The target is an acyltransferase from Haloferacales, possibly a single domain of it.

Target sequence: MGIIGPASILHVEGNFSIGDSYVNSHARILCGDEITIGDDVAIAWNVEILDDDRHEISIGGTTSEQTAPITIEDDVWIGHDVSIHKGVTIHEGSVVASDSVVTSDVPSNTLAAGTPAEVIRENVSWGGSE

Starting minibinder: MLLEDKERNIELEIEFKDGYIEIEYEYKRDGREVPPEPKVPSNVPNSFWIIELPYVDLDIYVDSDGDVDIDIDFAGREYRIRR

Predicted structure:
Amino acid sequence: MGIIGPASILHVEGNFSIGDSYVNSHARILCGDEITIGDDVAIAWNVEILDDDRHEISIGGTTSEQTAPITIEDDVWIGHDVSIHKGVTIHEGSVVASDSVVTSDVPSNTLAAGTPAEVIRENVSWGGSE
Amino acid sequence: MLLEDKERNIELEIEFKDGYIEIEYEYKRDGREVPPEPKVPSNVPNSFWIIELPYVDLDIYVDSDGDVDIDIDFAGREYRIRR
Repeated sequence: MGIIGPASILHVEGNFSIGDSYVNSHARILCGDEITIGDDVAIAWNVEILDDDRHEISIGGTTSEQTAPITIEDDVWIGHDVSIHKGVTIHEGSVVASDSVVTSDVPSNTLAAGTPAEVIRENVSWGGSE
Repeated sequence: MLLEDKERNIELEIEFKDGYIEIEYEYKRDGREVPPEPKVPSNVPNSFWIIELPYVDLDIYVDSDGDVDIDIDFAGREYRIRR
């Protein structure tokens, strides 16, 4: 069961799940299709998780291009002011540096940073289960 | 508080615990429950949460004195919890 800190917005139209994890204050989680957050995930303040491309106006009316699932696997740490875009998987044991914009998958046990986020260190881990 | 709407196959339960509010939402599709079960801290003064689930809108407020006020729109029906 996950904790969502104060001043946060959780909007669910699709399938949202969160394990034994912590989301700090001022989070914005907007789930149009699917957002899965595993166990032992720590998400710092002011993080935005959107599986929906709010800015994309569909041309041709296809239903699959506006949303894509987001998965945050176990033992992930996400720094403050991070934005996670649709279709991203953040794999187990990884760290996303504060102020990053994640537009592609983050491999297991790596540190990603930047706008857009890129892997800058390998063989990392966080939390109590190294 | 327990709210149920059988036409929509939804249930909402709100429980006050020590230091947090537990929200259990069940949307029963195909006979299986798929609940999002978030907890929100209830002991941080001047806090709010906006939680919008299928057929359910929750506005949760904790004022400067620590009093909790929850406005609920459940399947078009309005409820309010004050602690």

All structures and outcomes here are computed predictions, not measurements.

## Mutant 1: I50Q

I50Q scores below the starting design, which remains the running best. The mutation replaces a branched hydrocarbon with a polar amide in the binder's fifth strand. Neither sequence docks reliably in the model, so contacts cannot explain the difference.

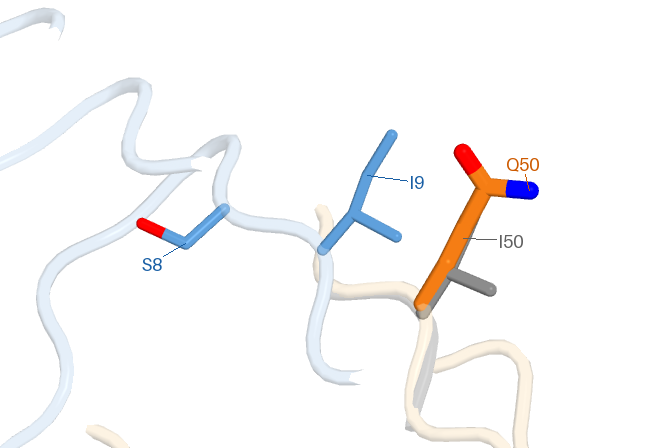
I50Q near target Ser8 and Ile9, with the old side chain gray, the new one orange and target residues blue. Only one of the repeated predictions is pictured each time, with dashes for its possible hydrogen bonds; the text goes by what most predictions agree on, which may be fewer bonds.

## Mutant 2: I51M

With I51M, predicted binding is reduced, and the start is retained. Methionine keeps this fifth-strand position hydrophobic but is more flexible than isoleucine. The binder's placement is again too uncertain to suggest a cause.

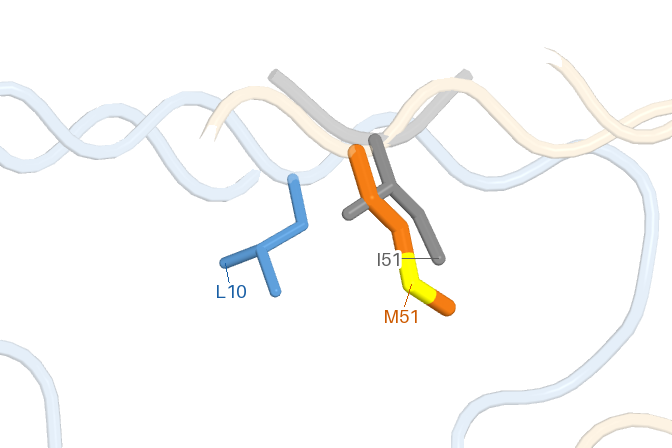
I51M beside target Leu10.

## Mutant 3: Y20F

Y20F is expected to enhance affinity and becomes the running best. The model now settles on a binding mode, with Phe20, in the binder's third strand, against target Ile3. Removing tyrosine's hydroxyl plausibly makes the ring a better partner for this nonpolar side chain.

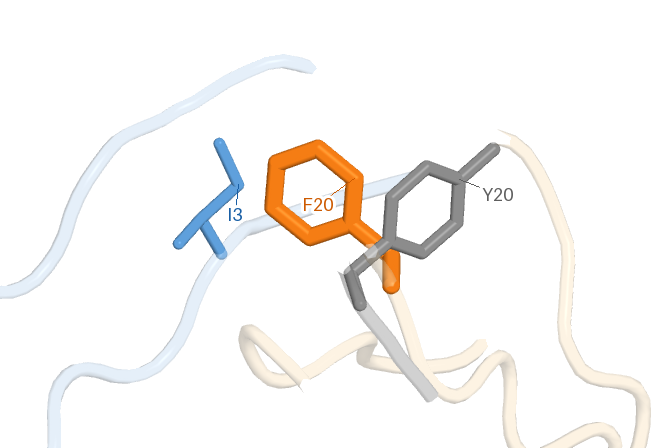
Y20F beside target Ile3.

## Mutant 4: I50E

I50E is predicted to destabilize the complex and is dropped. Like Ile50, Glu50 forms backbone hydrogen bonds with target Ser8 and Leu10 and lies against Ile9. With the partners unchanged, the likely cost is chemical: a carboxylate is a poor neighbor for isoleucine. The earlier glutamine also fits a preference for nonpolar side chains here.

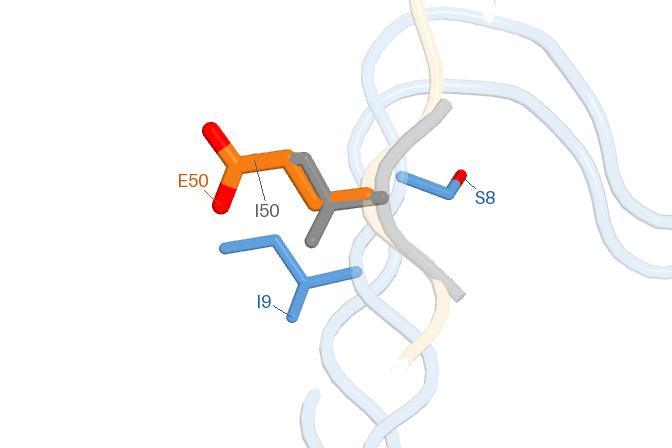
I50E with target Ser8 and Ile9.

## Mutant 5: I51F

I51F leaves predicted binding essentially unchanged, so Ile51 stays. The isoleucine touches target Leu10, while the larger ring also reaches Ile4. An added contact does not necessarily bring a net gain.

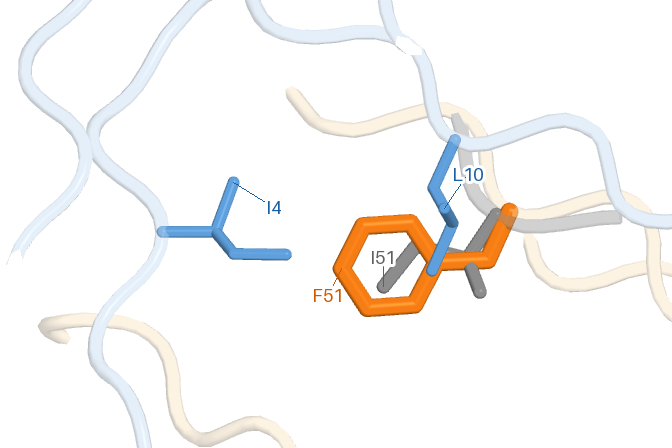
I51F with target Ile4 and Leu10.

## Mutant 6: V40G

The V40G mutant is far less likely to bind, by the model, and is discarded. Val40, in the binder's fourth strand, only grazes target Ile4, yet with glycine the binder has no dependable placement. Valine favors extended strands and glycine loosens them, so this residue may matter more for shape than for direct contact.

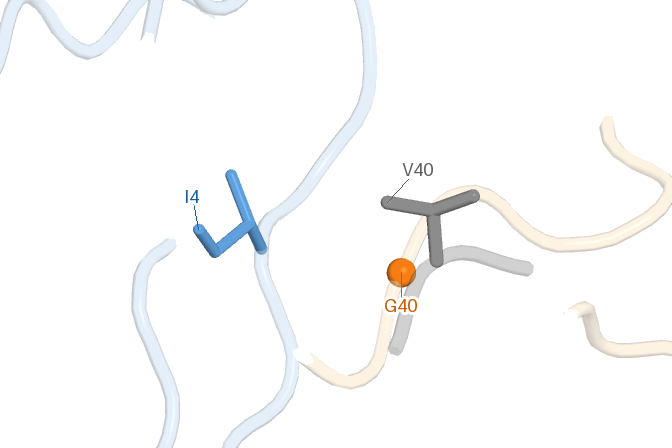
V40G laid onto the earlier design's pose, near target Ile4.

## Mutant 7: P35K

P35K scores above the running best and replaces it. Pro35 brushes target Phe16, whereas Lys35 makes no consistent contact, so the contacts do not explain the gain. One possibility is that the fourth strand benefits from losing proline, which restricts the backbone and lacks an amide hydrogen.

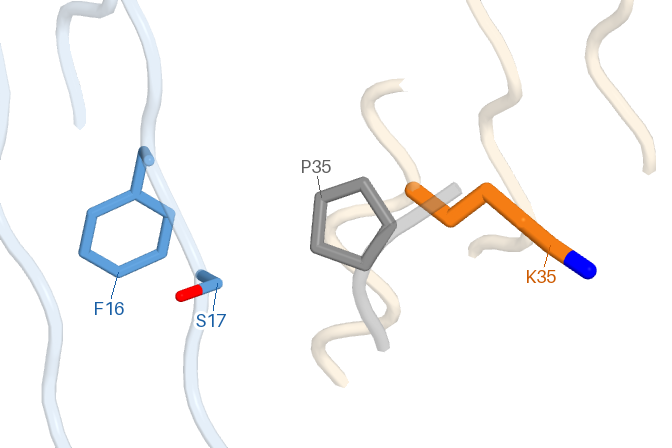
P35K near target Phe16 and Ser17.

## Mutant 8: P38V

P38V is expected to enhance affinity greatly and is carried forward. Pro38 rests on target Ile4; Val38 keeps that contact and adds Leu10. Elsewhere, binder Glu24 comes against target Met1. Valine probably serves both as a good strand former and as a hydrophobic fit between Ile4 and Leu10.

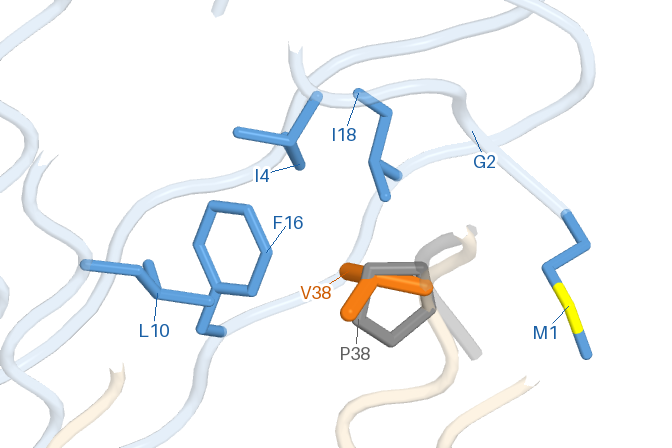
P38V among target Met1, Gly2, Ile4, Leu10, Phe16 and Ile18.

## Mutant 9: V38E+I50V

With V38E+I50V, predicted binding is sharply reduced, and neither mutation is kept. Glu38 still meets target Ile4 but loses Leu10. Val50 preserves the backbone bonds to Ser8 and Leu10 and the contact with Ile9, and binder Pro36 gains target Phe16. A charge in the hydrophobic patch is the likelier culprit, although the two mutations are not tested separately.

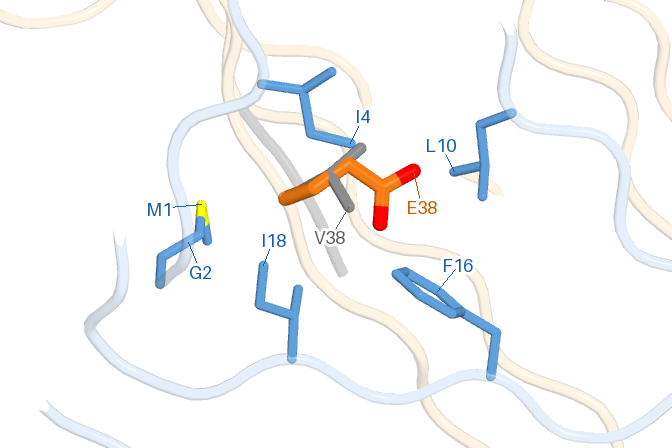
V38E among target Met1, Gly2, Ile4, Leu10, Phe16 and Ile18.

## Mutant 10: F48W

F48W is predicted to stabilize the complex, giving a new running best. Phe48, in the binder's fifth strand, touches target Ala7 and forms a backbone hydrogen bond with it. Trp48 does the same and extends to Ile9, so the broader ring may cover more nonpolar surface. Binder Pro36 also picks up target Phe16, and binder Glu37 gains a backbone bond to Gly2.

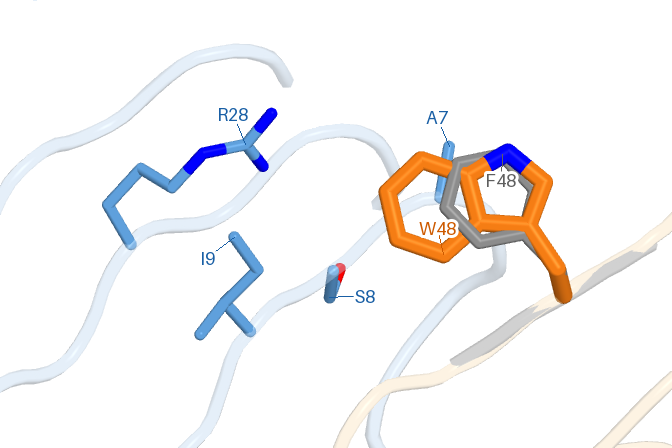
F48W with target Ala7, Ser8, Ile9 and Arg28.

## Mutant 11: K39L+L53K

K39L+L53K scores far below the running best and is set aside. Binder Lys39 lies along target Met1 and Ile3 and makes backbone bonds to Gly2 and Ile4, while binder Leu53 covers Val12. After the swap, the model finds no reliable docking. Placing a charge by Val12 could be costly, as could disturbing position 39, but their effects cannot be separated.

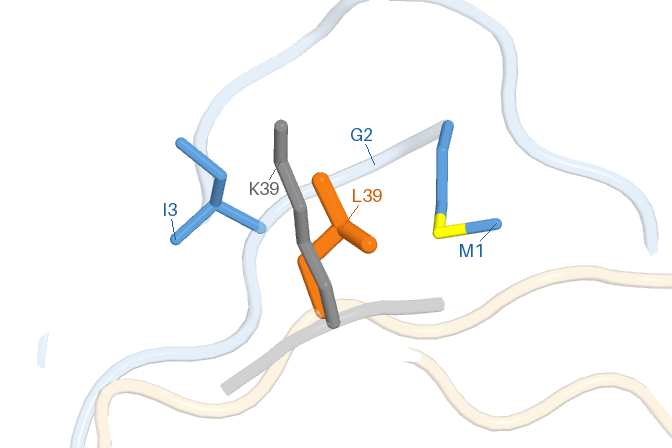
K39L laid onto the earlier design's pose, with target Met1, Gly2 and Ile3.

## Mutant 12: V34A+P36L

With V34A+P36L, predicted binding is improved, and both mutations join the running best. The smaller Ala34 keeps target Gly14 but gives up Asn15. Leu36 retains proline's contact with Phe16 and adds Val12.

Neighboring binder residues adjust too: Glu33 meets target Asn15, and Lys35 forms backbone bonds with Gly14 and Phe16. Meanwhile, Glu37 loses its bond to Gly2, and Val40 and Trp49 lose their packing against Ile4. Removing another proline may help the fourth strand pair with the target, though neither mutation can be credited alone.

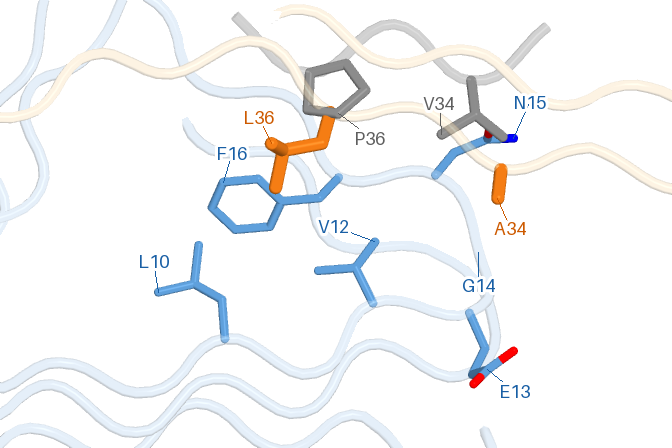
V34A+P36L with target Leu10, Val12, Glu13, Gly14, Asn15 and Phe16.

## Mutant 13: E33G

E33G scores about level with the running best and is not adopted. Binder Glu33 leans on target Asn15, whereas glycine only skims Glu13, Gly14 and Asn15. The glutamate side chain apparently contributes little.

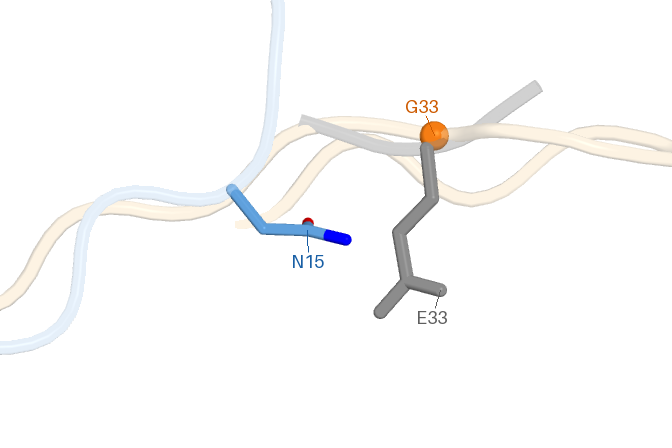
E33G beside target Asn15.

## Mutant 14: E52K

E52K is expected to leave affinity much as it was, so Glu52 remains. Both residues make backbone bonds to target Leu10 and Val12 and lie against His11, but lysine lacks glutamate's hydrogen bond to His11. Tolerance of a charge reversal suggests that the backbone pairing matters more than that bond.

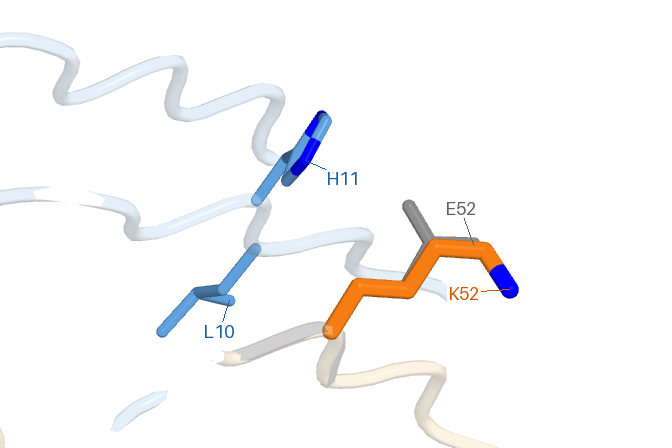
E52K with target Leu10 and His11.

## Mutant 15: I51M

Applied to the current running best, I51M leaves predicted binding about the same and is not kept. Methionine makes only glancing contact with target Leu10, where isoleucine sits firmly, and binder Leu36 loses target Val12. The same mutation scored below the starting design, so its effect seems to depend on the surrounding sequence.

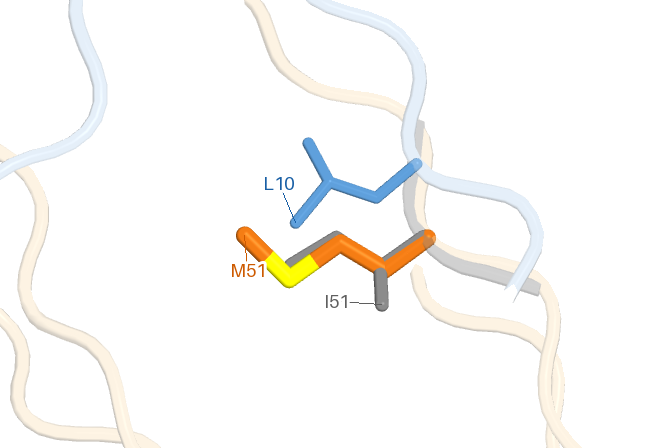
I51M beside target Leu10.

## Mutant 16: L53W

L53W is predicted to destabilize the complex severely, and Leu53 is retained. Tryptophan still touches target Val12, but other contacts shift. Binder Val40 and Trp49 regain target Ile4, while Glu24, Glu33 and Ala34 lose Met1, Asn15 and Gly14, respectively. The bulky ring may fit only by displacing other parts of the binder.

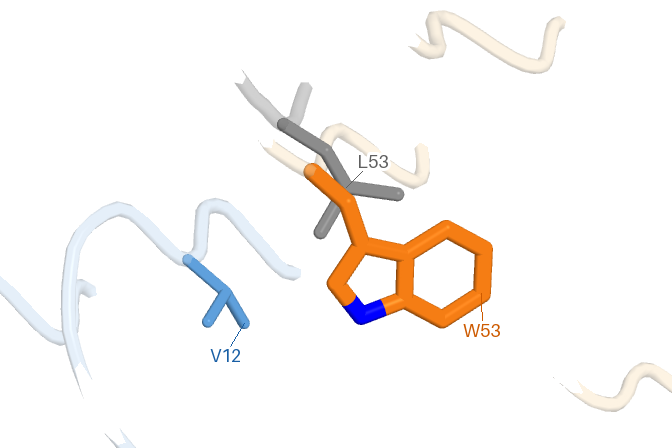
L53W beside target Val12.

## Mutant 17: E52M

E52M scores much the same as the running best, which stands. Met52 keeps the backbone bonds to target Leu10 and Val12 and the contact with His11, losing only the hydrogen bond to His11. Acidic, basic and nonpolar side chains thus all appear acceptable here, at least when they are long.

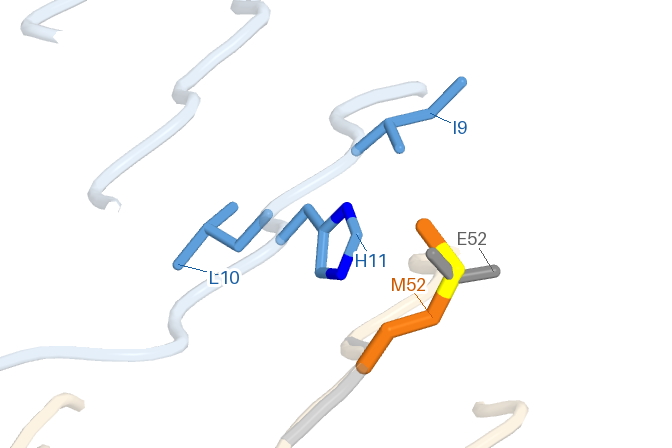
E52M with target Ile9, Leu10 and His11.

## The final design

The overall best is mutant 12, which carries Y20F+V34A+P35K+P36L+P38V+F48W. It scores far above the start, and its interface is predicted with confidence.

Final sequence: MLLEDKERNIELEIEFKDGFIEIEYEYKRDGREAKLEVKVPSNVPNSWWIIELPYVDLDIYVDSDGDVDIDIDFAGREYRIRR

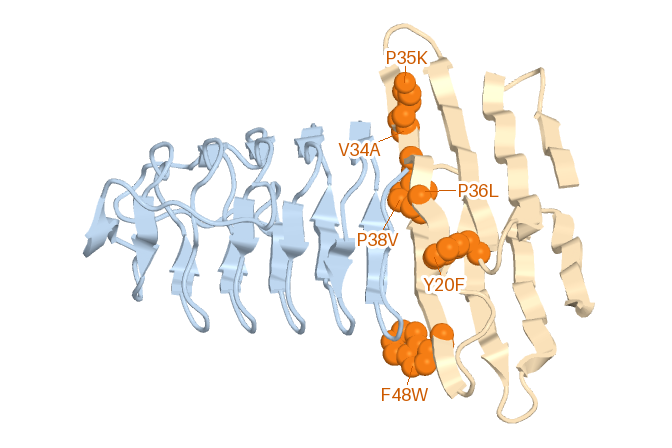
The final complex, with the target pale blue, the binder pale orange and side chains that differ from the start as orange spheres.

## What this target wants

The predictions favor a binder that pairs its backbone with the target's N-terminal segment through two strands. In the fourth strand, binder Lys35 bonds to target Gly14 and Phe16, and Lys39 to Gly2 and Ile4. In the fifth, Trp48, Ile50 and Glu52 bond along the target from Ala7 to Val12.

Around this framework, the model prefers well-sized hydrophobic side chains. Phe20 suits target Ile3, Val38 sits against Ile4 and Phe16 in the final design, and Trp48 spans Ala7 and Ile9. Ile50 covers Ile9 and Leu53 covers Val12. Leu36 fits against Val12 and Phe16, although it is tested only together with Ala34. Positions 33 and 52 appear permissive, and position 51 can accommodate other hydrophobic residues, depending on context.

The predictions argue against proline at positions 35 and 38, and possibly 36, and against glycine at 40. They also disfavor polar residues at 50 and a bulky ring at 53. Charges at 38 and 53 are probably best avoided as well, though that evidence comes only from double mutants.